# Mutating a minibinder against NrdR

The site on NrdR, a transcriptional repressor from Lactobacillus helveticus, poses a mixed chemical problem. Its helices expose methionines and other nonpolar side chains among charged ones, while nearby loops offer basic groups and polar backbone. A binder has to cover greasy surface without leaving buried polar groups unpartnered.

Target sequence: MECPNCHQNASRVIDSRPSDENRAIRRRRECENCGFRFTTFERIETAPLLVIKNDGTREPFNRKKILHGVMAAGQKRPISSDQFEQLVDHVENKVRKQGISEISSKKIGQYVMDELADLDDVAYIRFASIYREFKDMSSFMKTMEDMMAKKGKGN

Starting minibinder: DEEFDPFADIDSAIRRLIIFRGIRQGYFDEDASDDELAAAFAEFAENNNYSDLFEGYSPEQIAALIRSVRGDDRFRRLLANR

In silico complex, binder last:
Amino acid sequence: MECPNCHQNASRVIDSRPSDENRAIRRRRECENCGFRFTTFERIETAPLLVIKNDGTREPFNRKKILHGVMAAGQKRPISSDQFEQLVDHVENKVRKQGISEISSKKIGQYVMDELADLDDVAYIRFASIYREFKDMSSFMKTMEDMMAKKGKGN
Amino acid sequence: DEEFDPFADIDSAIRRLIIFRGIRQGYFDEDASDDELAAAFAEFAENNNYSDLFEGYSPEQIAALIRSVRGDDRFRRLLANR
Repeated sequence: MECPNCHQNASRVIDSRPSDENRAIRRRRECENCGFRFTTFERIETAPLLVIKNDGTREPFNRKKILHGVMAAGQKRPISSDQFEQLVDHVENKVRKQGISEISSKKIGQYVMDELADLDDVAYIRFASIYREFKDMSSFMKTMEDMMAKKGKGN
Repeated sequence: DEEFDPFADIDSAIRRLIIFRGIRQGYFDEDASDDELAAAFAEFAENNNYSDLFEGYSPEQIAALIRSVRGDDRFRRLLANR
């Protein structure tokens, strides 16, 4: 590791301790060239994740954007704050398990709809209306009936 | 009231679909009074967690909505086909 004082790659660890509830290792280091002491933290690297929008532009994955969208869809529904947070955790985990650096917003929206379908029929349909343009009553009713069949099985 | 509600139009459609669901499940007698329809709807809505979507609706408004959905040609075709 490069010394911040002399810039030589010659340091030794003189102390190591867990920190941040075992999520990091705090290390005290001493430069073998100049004797300067400094502290480093070792953490598991989280890979960058980009969202490819419908217009082809890219933006960083933003957990808060998803959370705000599902909370809006769940207005006046019996859904707790913990349920919204858990839904977003599940979506983020599904995305990151694929081990890819880029994912489409459409795919993220599908993961959200899959979670909402098991959680609340009204919130599901509200959210789906943004991602699917319901152009006739038959398509809308089919979606509602499909969700009610699913609700009878799992809720 | 001054907040933009992006779901206002879709919620209207959802209310009609909820009513259609109750019609298909047999909650509403065709010859029922407004009060009888409203009472049947209240039971249906509570059992399915829909009550808050109809907050502020009077019994007469609920009955009118049930009759409106029952008379809509699009819903009538779906009821006939099952």

All structures and binding outcomes here are computed predictions, with no measurements behind them. Each mutant is made from the template, the best design so far. Mutations are always in the binder, and target residues are marked as such.

## F7D, A13W, I14M, F75M

Mutant F7D/A13W/I14M/F75M is predicted to be strongly affinity-lowering. In the template, Phe7 rests on target Arg126 and Ile130, Ala13 on target Phe140, Ile14 on target Val122 and Ile125, and Phe75 on target Met141. The mutant cannot be placed reliably. Added charge at 7 or bulk at 13 could spoil the packing, but neither is tested alone.

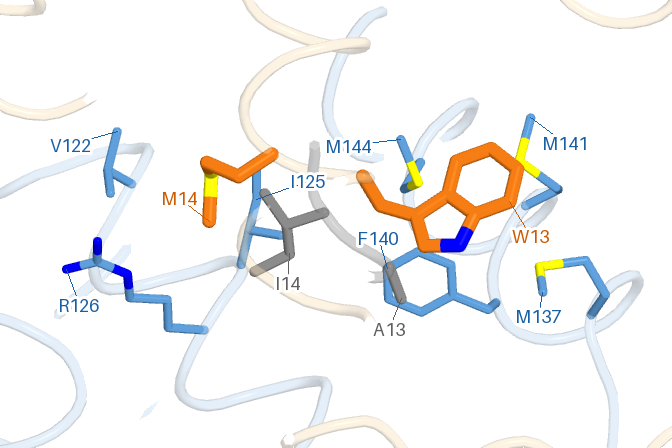
I14M and A13W near target Val122, Ile125 and Phe140, with old side chains gray, new ones orange and target residues blue. Each close-up shows one of several predicted models, with close polar atoms joined by dashes; the description keeps to bonds found in a majority of the models.

## R24H

R24H is roughly binding-neutral in the model, and the template stays. Arg24, on helix 1, forms a salt bridge with target Glu145, whereas histidine finds no lasting partner. Elsewhere, Ala13 reaches target Met137 and Glu55 pairs with target Lys76, so the lost bridge may be dispensable or compensated.

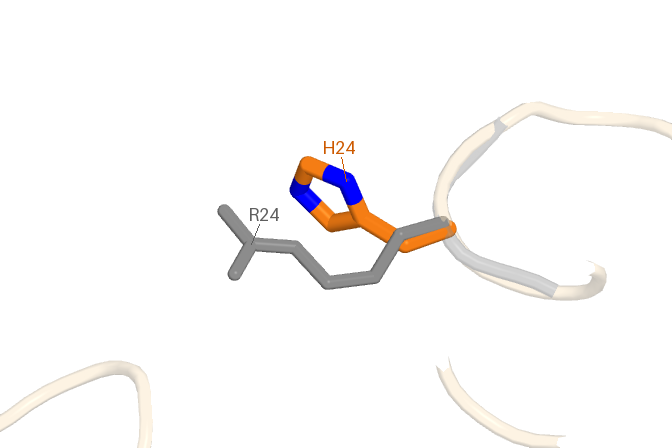
R24H, with no target residue near enough to draw.

## Q25R

Against the template, Q25R about ties on predicted affinity and is not kept. Gln25, on helix 1, has no stable target contact, and the longer arginine only grazes target Asn155, probably too lightly to matter.

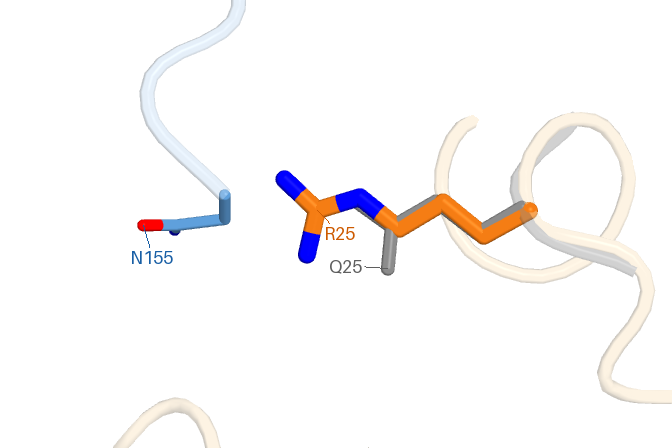
Q25R beside target Asn155.

## L17Q, Q25R, N47R

Following L17Q, Q25R and N47R, modelled binding is reduced, so the template stays. Leu17, on helix 1, lies against target Met141 and Met144, and glutamine keeps only the latter. Arg25 brushes target Gly152, while position 47 on helix 2 remains unengaged. Ile18 picks up target Met148, apparently without offsetting the cost of the set.

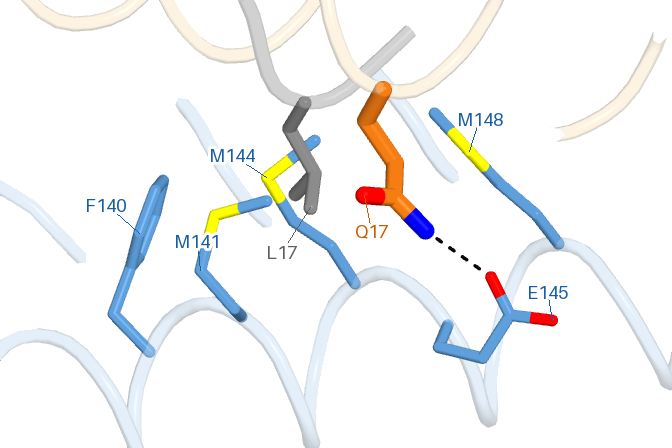
L17Q among target Met141, Met144 and Met148.

## I14M, I18W, L53Q, F75S

Mutant I14M/I18W/L53Q/F75S is computed to be sharply affinity-lowering, and no dependable complex emerges. Leu53 on helix 3 and Phe75 on helix 4 normally cover target Val122 and Met141, respectively. Polar replacements probably suit those surfaces poorly, though reshaping Ile14 or enlarging the unengaged Ile18 could also contribute.

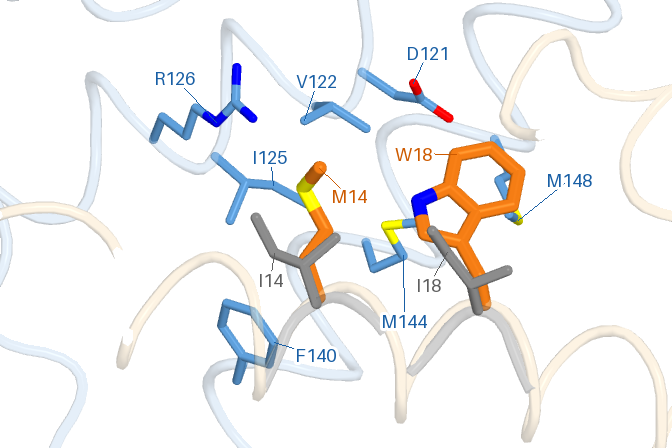
I14M and I18W with target Val122, Ile125, Met144 and Met148.

## D11E, I14A, L53R

D11E/I14A/L53R is a large predicted loss for binding, leaving the bound arrangement uncertain. In the template, Asp11 pairs with target Arg126, while Ile14 and Leu53 share target Val122. Alanine may leave a cavity, arginine brings charge to a nonpolar patch, and the longer glutamate may misalign the salt bridge.

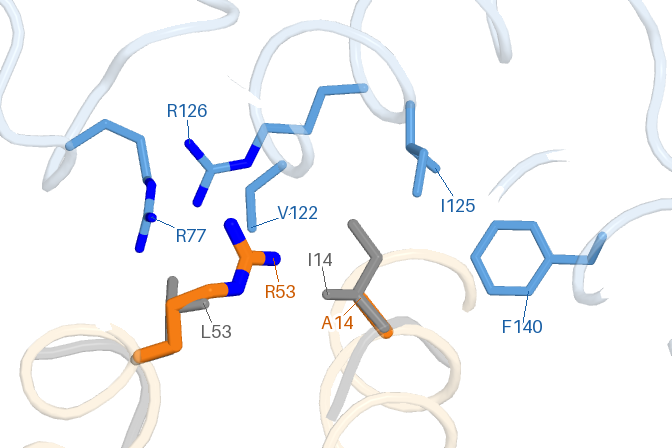
L53R and I14A near target Arg77, Val122 and Ile125.

## F7V, R24N, R74L

Against the template, F7V/R24N/R74L loses on predicted affinity. Valine gives up the contacts that loop residue Phe7 makes with target Arg126 and Ile130, and Asn24 drops the bridge to target Glu145. On helix 4, Leu74 settles against target Ser138 and Met141, where arginine only skims target Met137. Since R24H tolerates losing the bridge, the missing ring is the likelier cause.

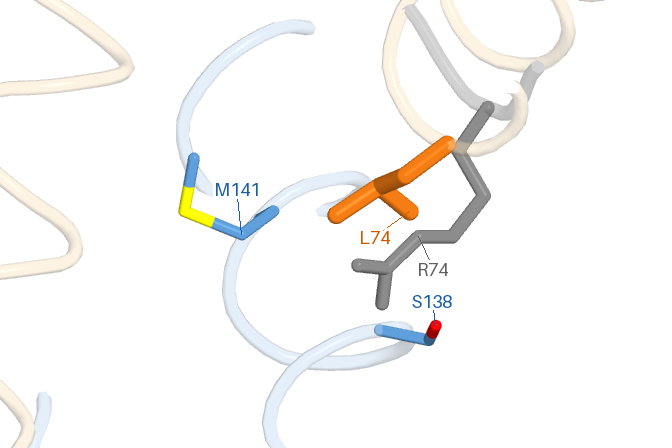
R74L beside target Ser138 and Met141.

## L17Q, R21N, Q25R, N47R

Following L17Q, R21N, Q25R and N47R, predicted binding is enhanced, and this mutant becomes the template. Position 17 trades target Met141 for Met148 while keeping target Met144. Arg21, on helix 1, leans on target Met148, which Asn21 hardly reaches. Arg25 grazes target Gly152 and Arg47 stays free. Ile10 gains target Ile125, Ile18 gains target Met148, and Asn48 forms a backbone hydrogen bond with target Lys151.

Only R21N separates this mutant from L17Q/Q25R/N47R, so it makes the difference in this background. The shorter side chain may let its neighbours settle around target Met148.

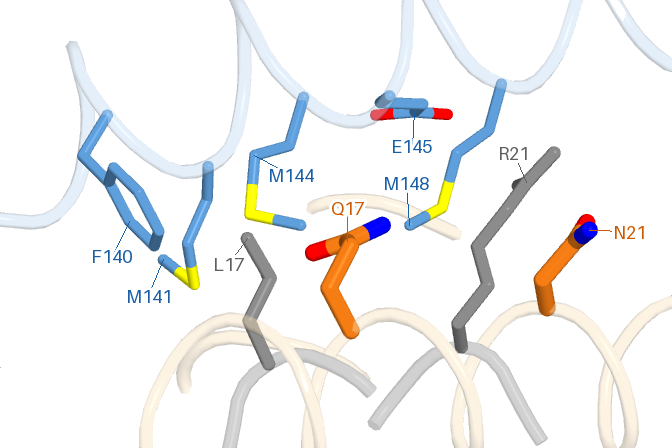
L17Q and R21N near target Met141, Met144 and Met148.

## Q17Y, I23Y, R76K

Mutant Q17Y/I23Y/R76K is modelled as affinity-lowering and is set aside. Tyr17 touches target Met144 and Met148 as glutamine does, and positions 23 and 76 stay off the interface. Ile10 gains target Phe134 and Arg74 gains target Met137, but Ile18 loses target Met148. The bulky ring at 17 may disturb its neighbour's fit.

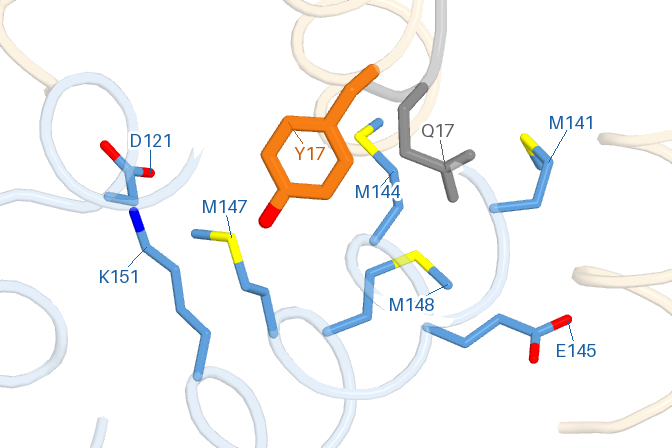
Q17Y among target Met144, Glu145 and Met148.

## Q17M, R25Q, D52Y, L78I

Q17M/R25Q/D52Y/L78I is a computed loss for binding. Met17 shifts from target Met148 to Met141 while retaining target Met144, and Gln25 loses the light touch on target Gly152. Tyr52 lies against target Lys76 as aspartate does, but lacks the complementary charge. Ile78 newly meets target Met141 and Glu145. More nonpolar contact with target Met141 seems no guarantee of improvement.

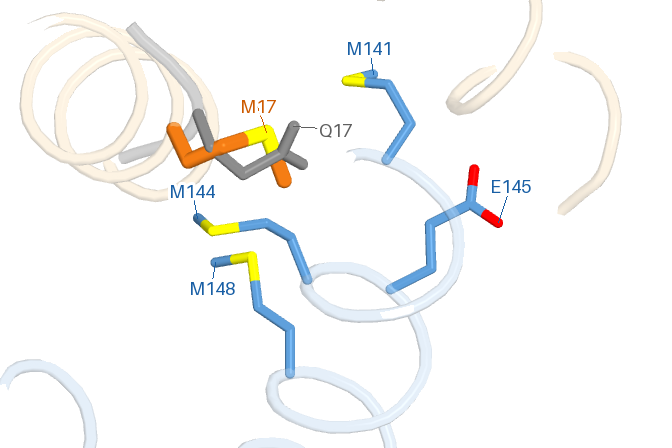
Q17M beside target Met141, Met144 and Met148.

## I10G, I14L, N21V, R82N

Against the template, I10G/I14L/N21V/R82N loses heavily on expected affinity and has no trustworthy pose. The template's Ile10 covers target Ile125, Ser129 and Phe140, and Ile14 covers target Val122, Ile125, Phe140 and Met144. Asn21 and Arg82 make little or no contact. Glycine removes a central side chain and may loosen helix 1, while leucine's different branching could add to the damage.

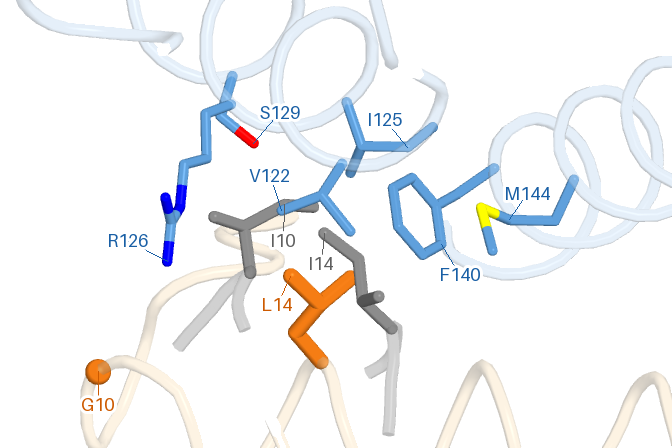
I14L and I10G near target Val122, Ile125, Ser129 and Phe140.

## F7D, I14L, R24Q, R74A

Following F7D, I14L, R24Q and R74A, predicted binding is greatly reduced, with no reliable geometry to inspect. In the template, Phe7 nestles among target Ala72, Ala73, Arg126 and Ile130, a largely nonpolar setting where aspartate would probably be costly to bury. The set also reshapes Ile14 and removes the arginines that meet target Glu145 and Met141, so the blame cannot be assigned.

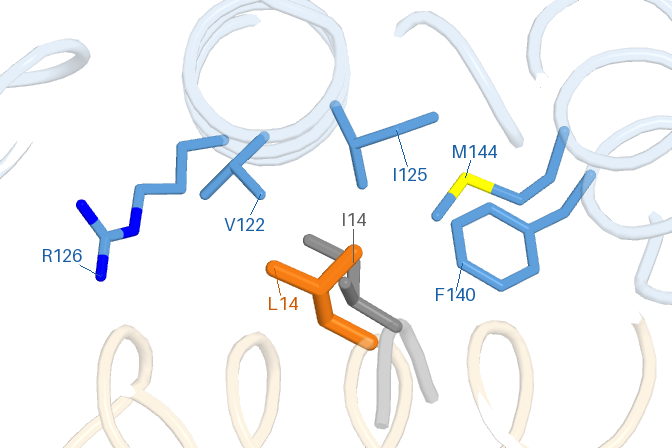
I14L with target Val122, Ile125, Phe140 and Met144.

## D11Q

Mutant D11Q is predicted to be severely affinity-lowering. Asp11, on helix 1, forms a salt bridge with target Arg126. Glutamine can hydrogen-bond but is longer and uncharged, and this change alone leaves the binder without a convincing placement. The charge pair likely anchors the interface.

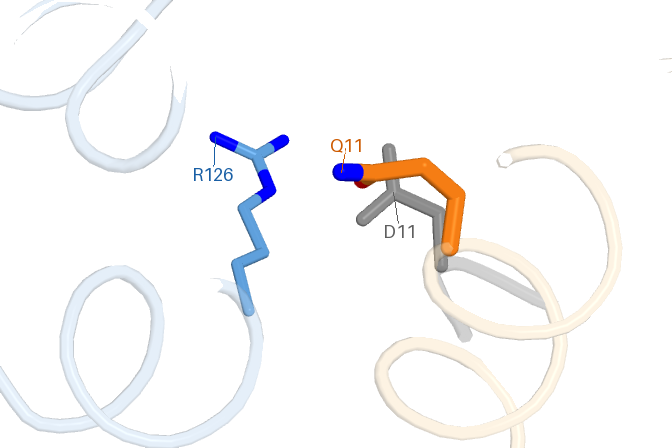
D11Q beside target Arg126.

## Y27R

Y27R is a modelled gain for binding and is carried forward. Tyr27, in the loop after helix 1, has no persistent target contact, whereas arginine hydrogen-bonds to the backbone of target Asn155. Arg25 now bonds to the backbone of target Gly152, Gln17 meets target Glu145, and Tyr50 rests against target Asp121, although Ala13 leaves target Phe140. A long hydrogen-bond donor seems well suited to the exposed backbone of the target's C-terminal tail.

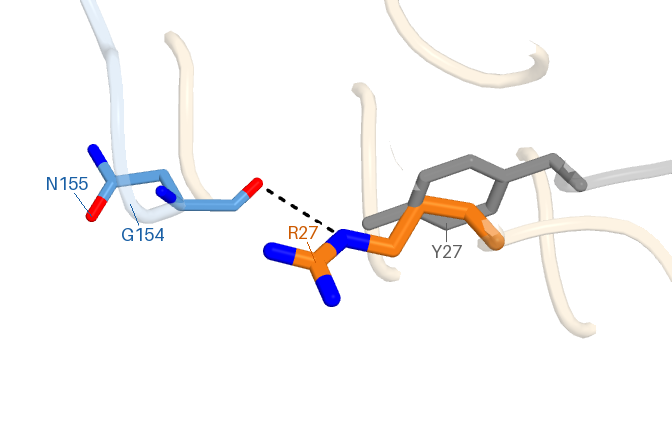
Y27R near target Gly154 and Asn155.

## I10Q, N49E, Y50H, L53Y

Against the new template, I10Q/N49E/Y50H/L53Y loses badly on computed affinity, and its pose is unresolved. Glutamine puts an amide where Ile10 meets target Ile125, Arg126, Ser129 and Phe140. Histidine may fall short of Tyr50's hydrogen bond to target Asp121, and tyrosine may crowd Leu53's place on target Val122. Asn49, which makes a backbone hydrogen bond with target Arg77, also changes. Any of these could contribute.

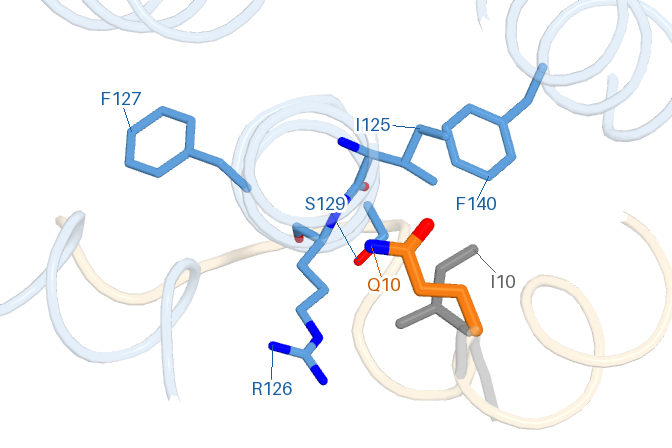
I10Q among target Ile125, Arg126, Ser129 and Phe140.

## E2P, E3N, L78R

Following E2P, E3N and L78R, predicted binding is enhanced, and all three are kept. Loop positions 2 and 3 have no steady target contact before or after, and Arg78 on helix 4 loses leucine's faint touch on target Glu145. Ile14 gains target Met148, while Arg74 leaves target Met141. These contacts do not explain the improvement, which might reflect net charge or loop conformation.

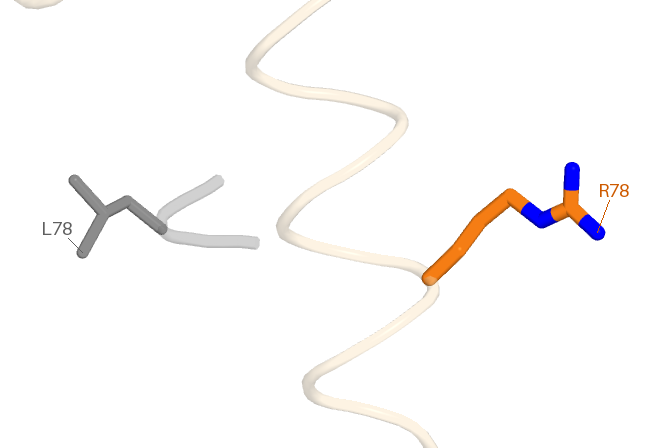
L78R, with no target residue near enough to draw.

## The resulting design and what NrdR favors

This last mutant is the best overall and is predicted to bind far better than the start. It carries E2P, E3N, L17Q, R21N, Q25R, Y27R, N47R and L78R.

Final sequence: DPNFDPFADIDSAIRRQIIFNGIRRGRFDEDASDDELAAAFAEFAERNNYSDLFEGYSPEQIAALIRSVRGDDRFRRRLANR

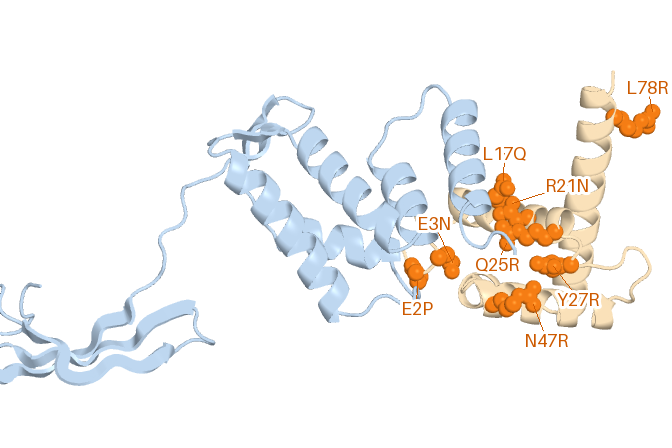
The whole final complex, with the target pale blue, the binder pale orange and side chains that differ from the start as orange spheres.

The predictions favor a nonpolar centre: an aromatic ring at binder position 7 against target Ala72, Ala73 and Ile130, isoleucines at 10 and 14 over target Val122, Ile125 and Phe140, and leucine at 53 on target Val122. Support for these comes from contacts and combined mutations. The clearest single preference is for Asp11 opposite target Arg126. Tyr50 adds a hydrogen bond to target Asp121, and near target Met148 the short Asn21 is preferred to arginine when position 17 is glutamine.

At the rim, the models favor long donors for the target's tail. Arg25, Arg27 and Arg47 all end up bonded to its backbone, though only Arg27 shows a benefit alone. The acidic Asp52 and Glu55 pair with target Arg77 and Lys76, respectively.

The predictions argue against neutralizing Asp11 and, less directly, against shrinking, reshaping or adding polarity to the nonpolar centre.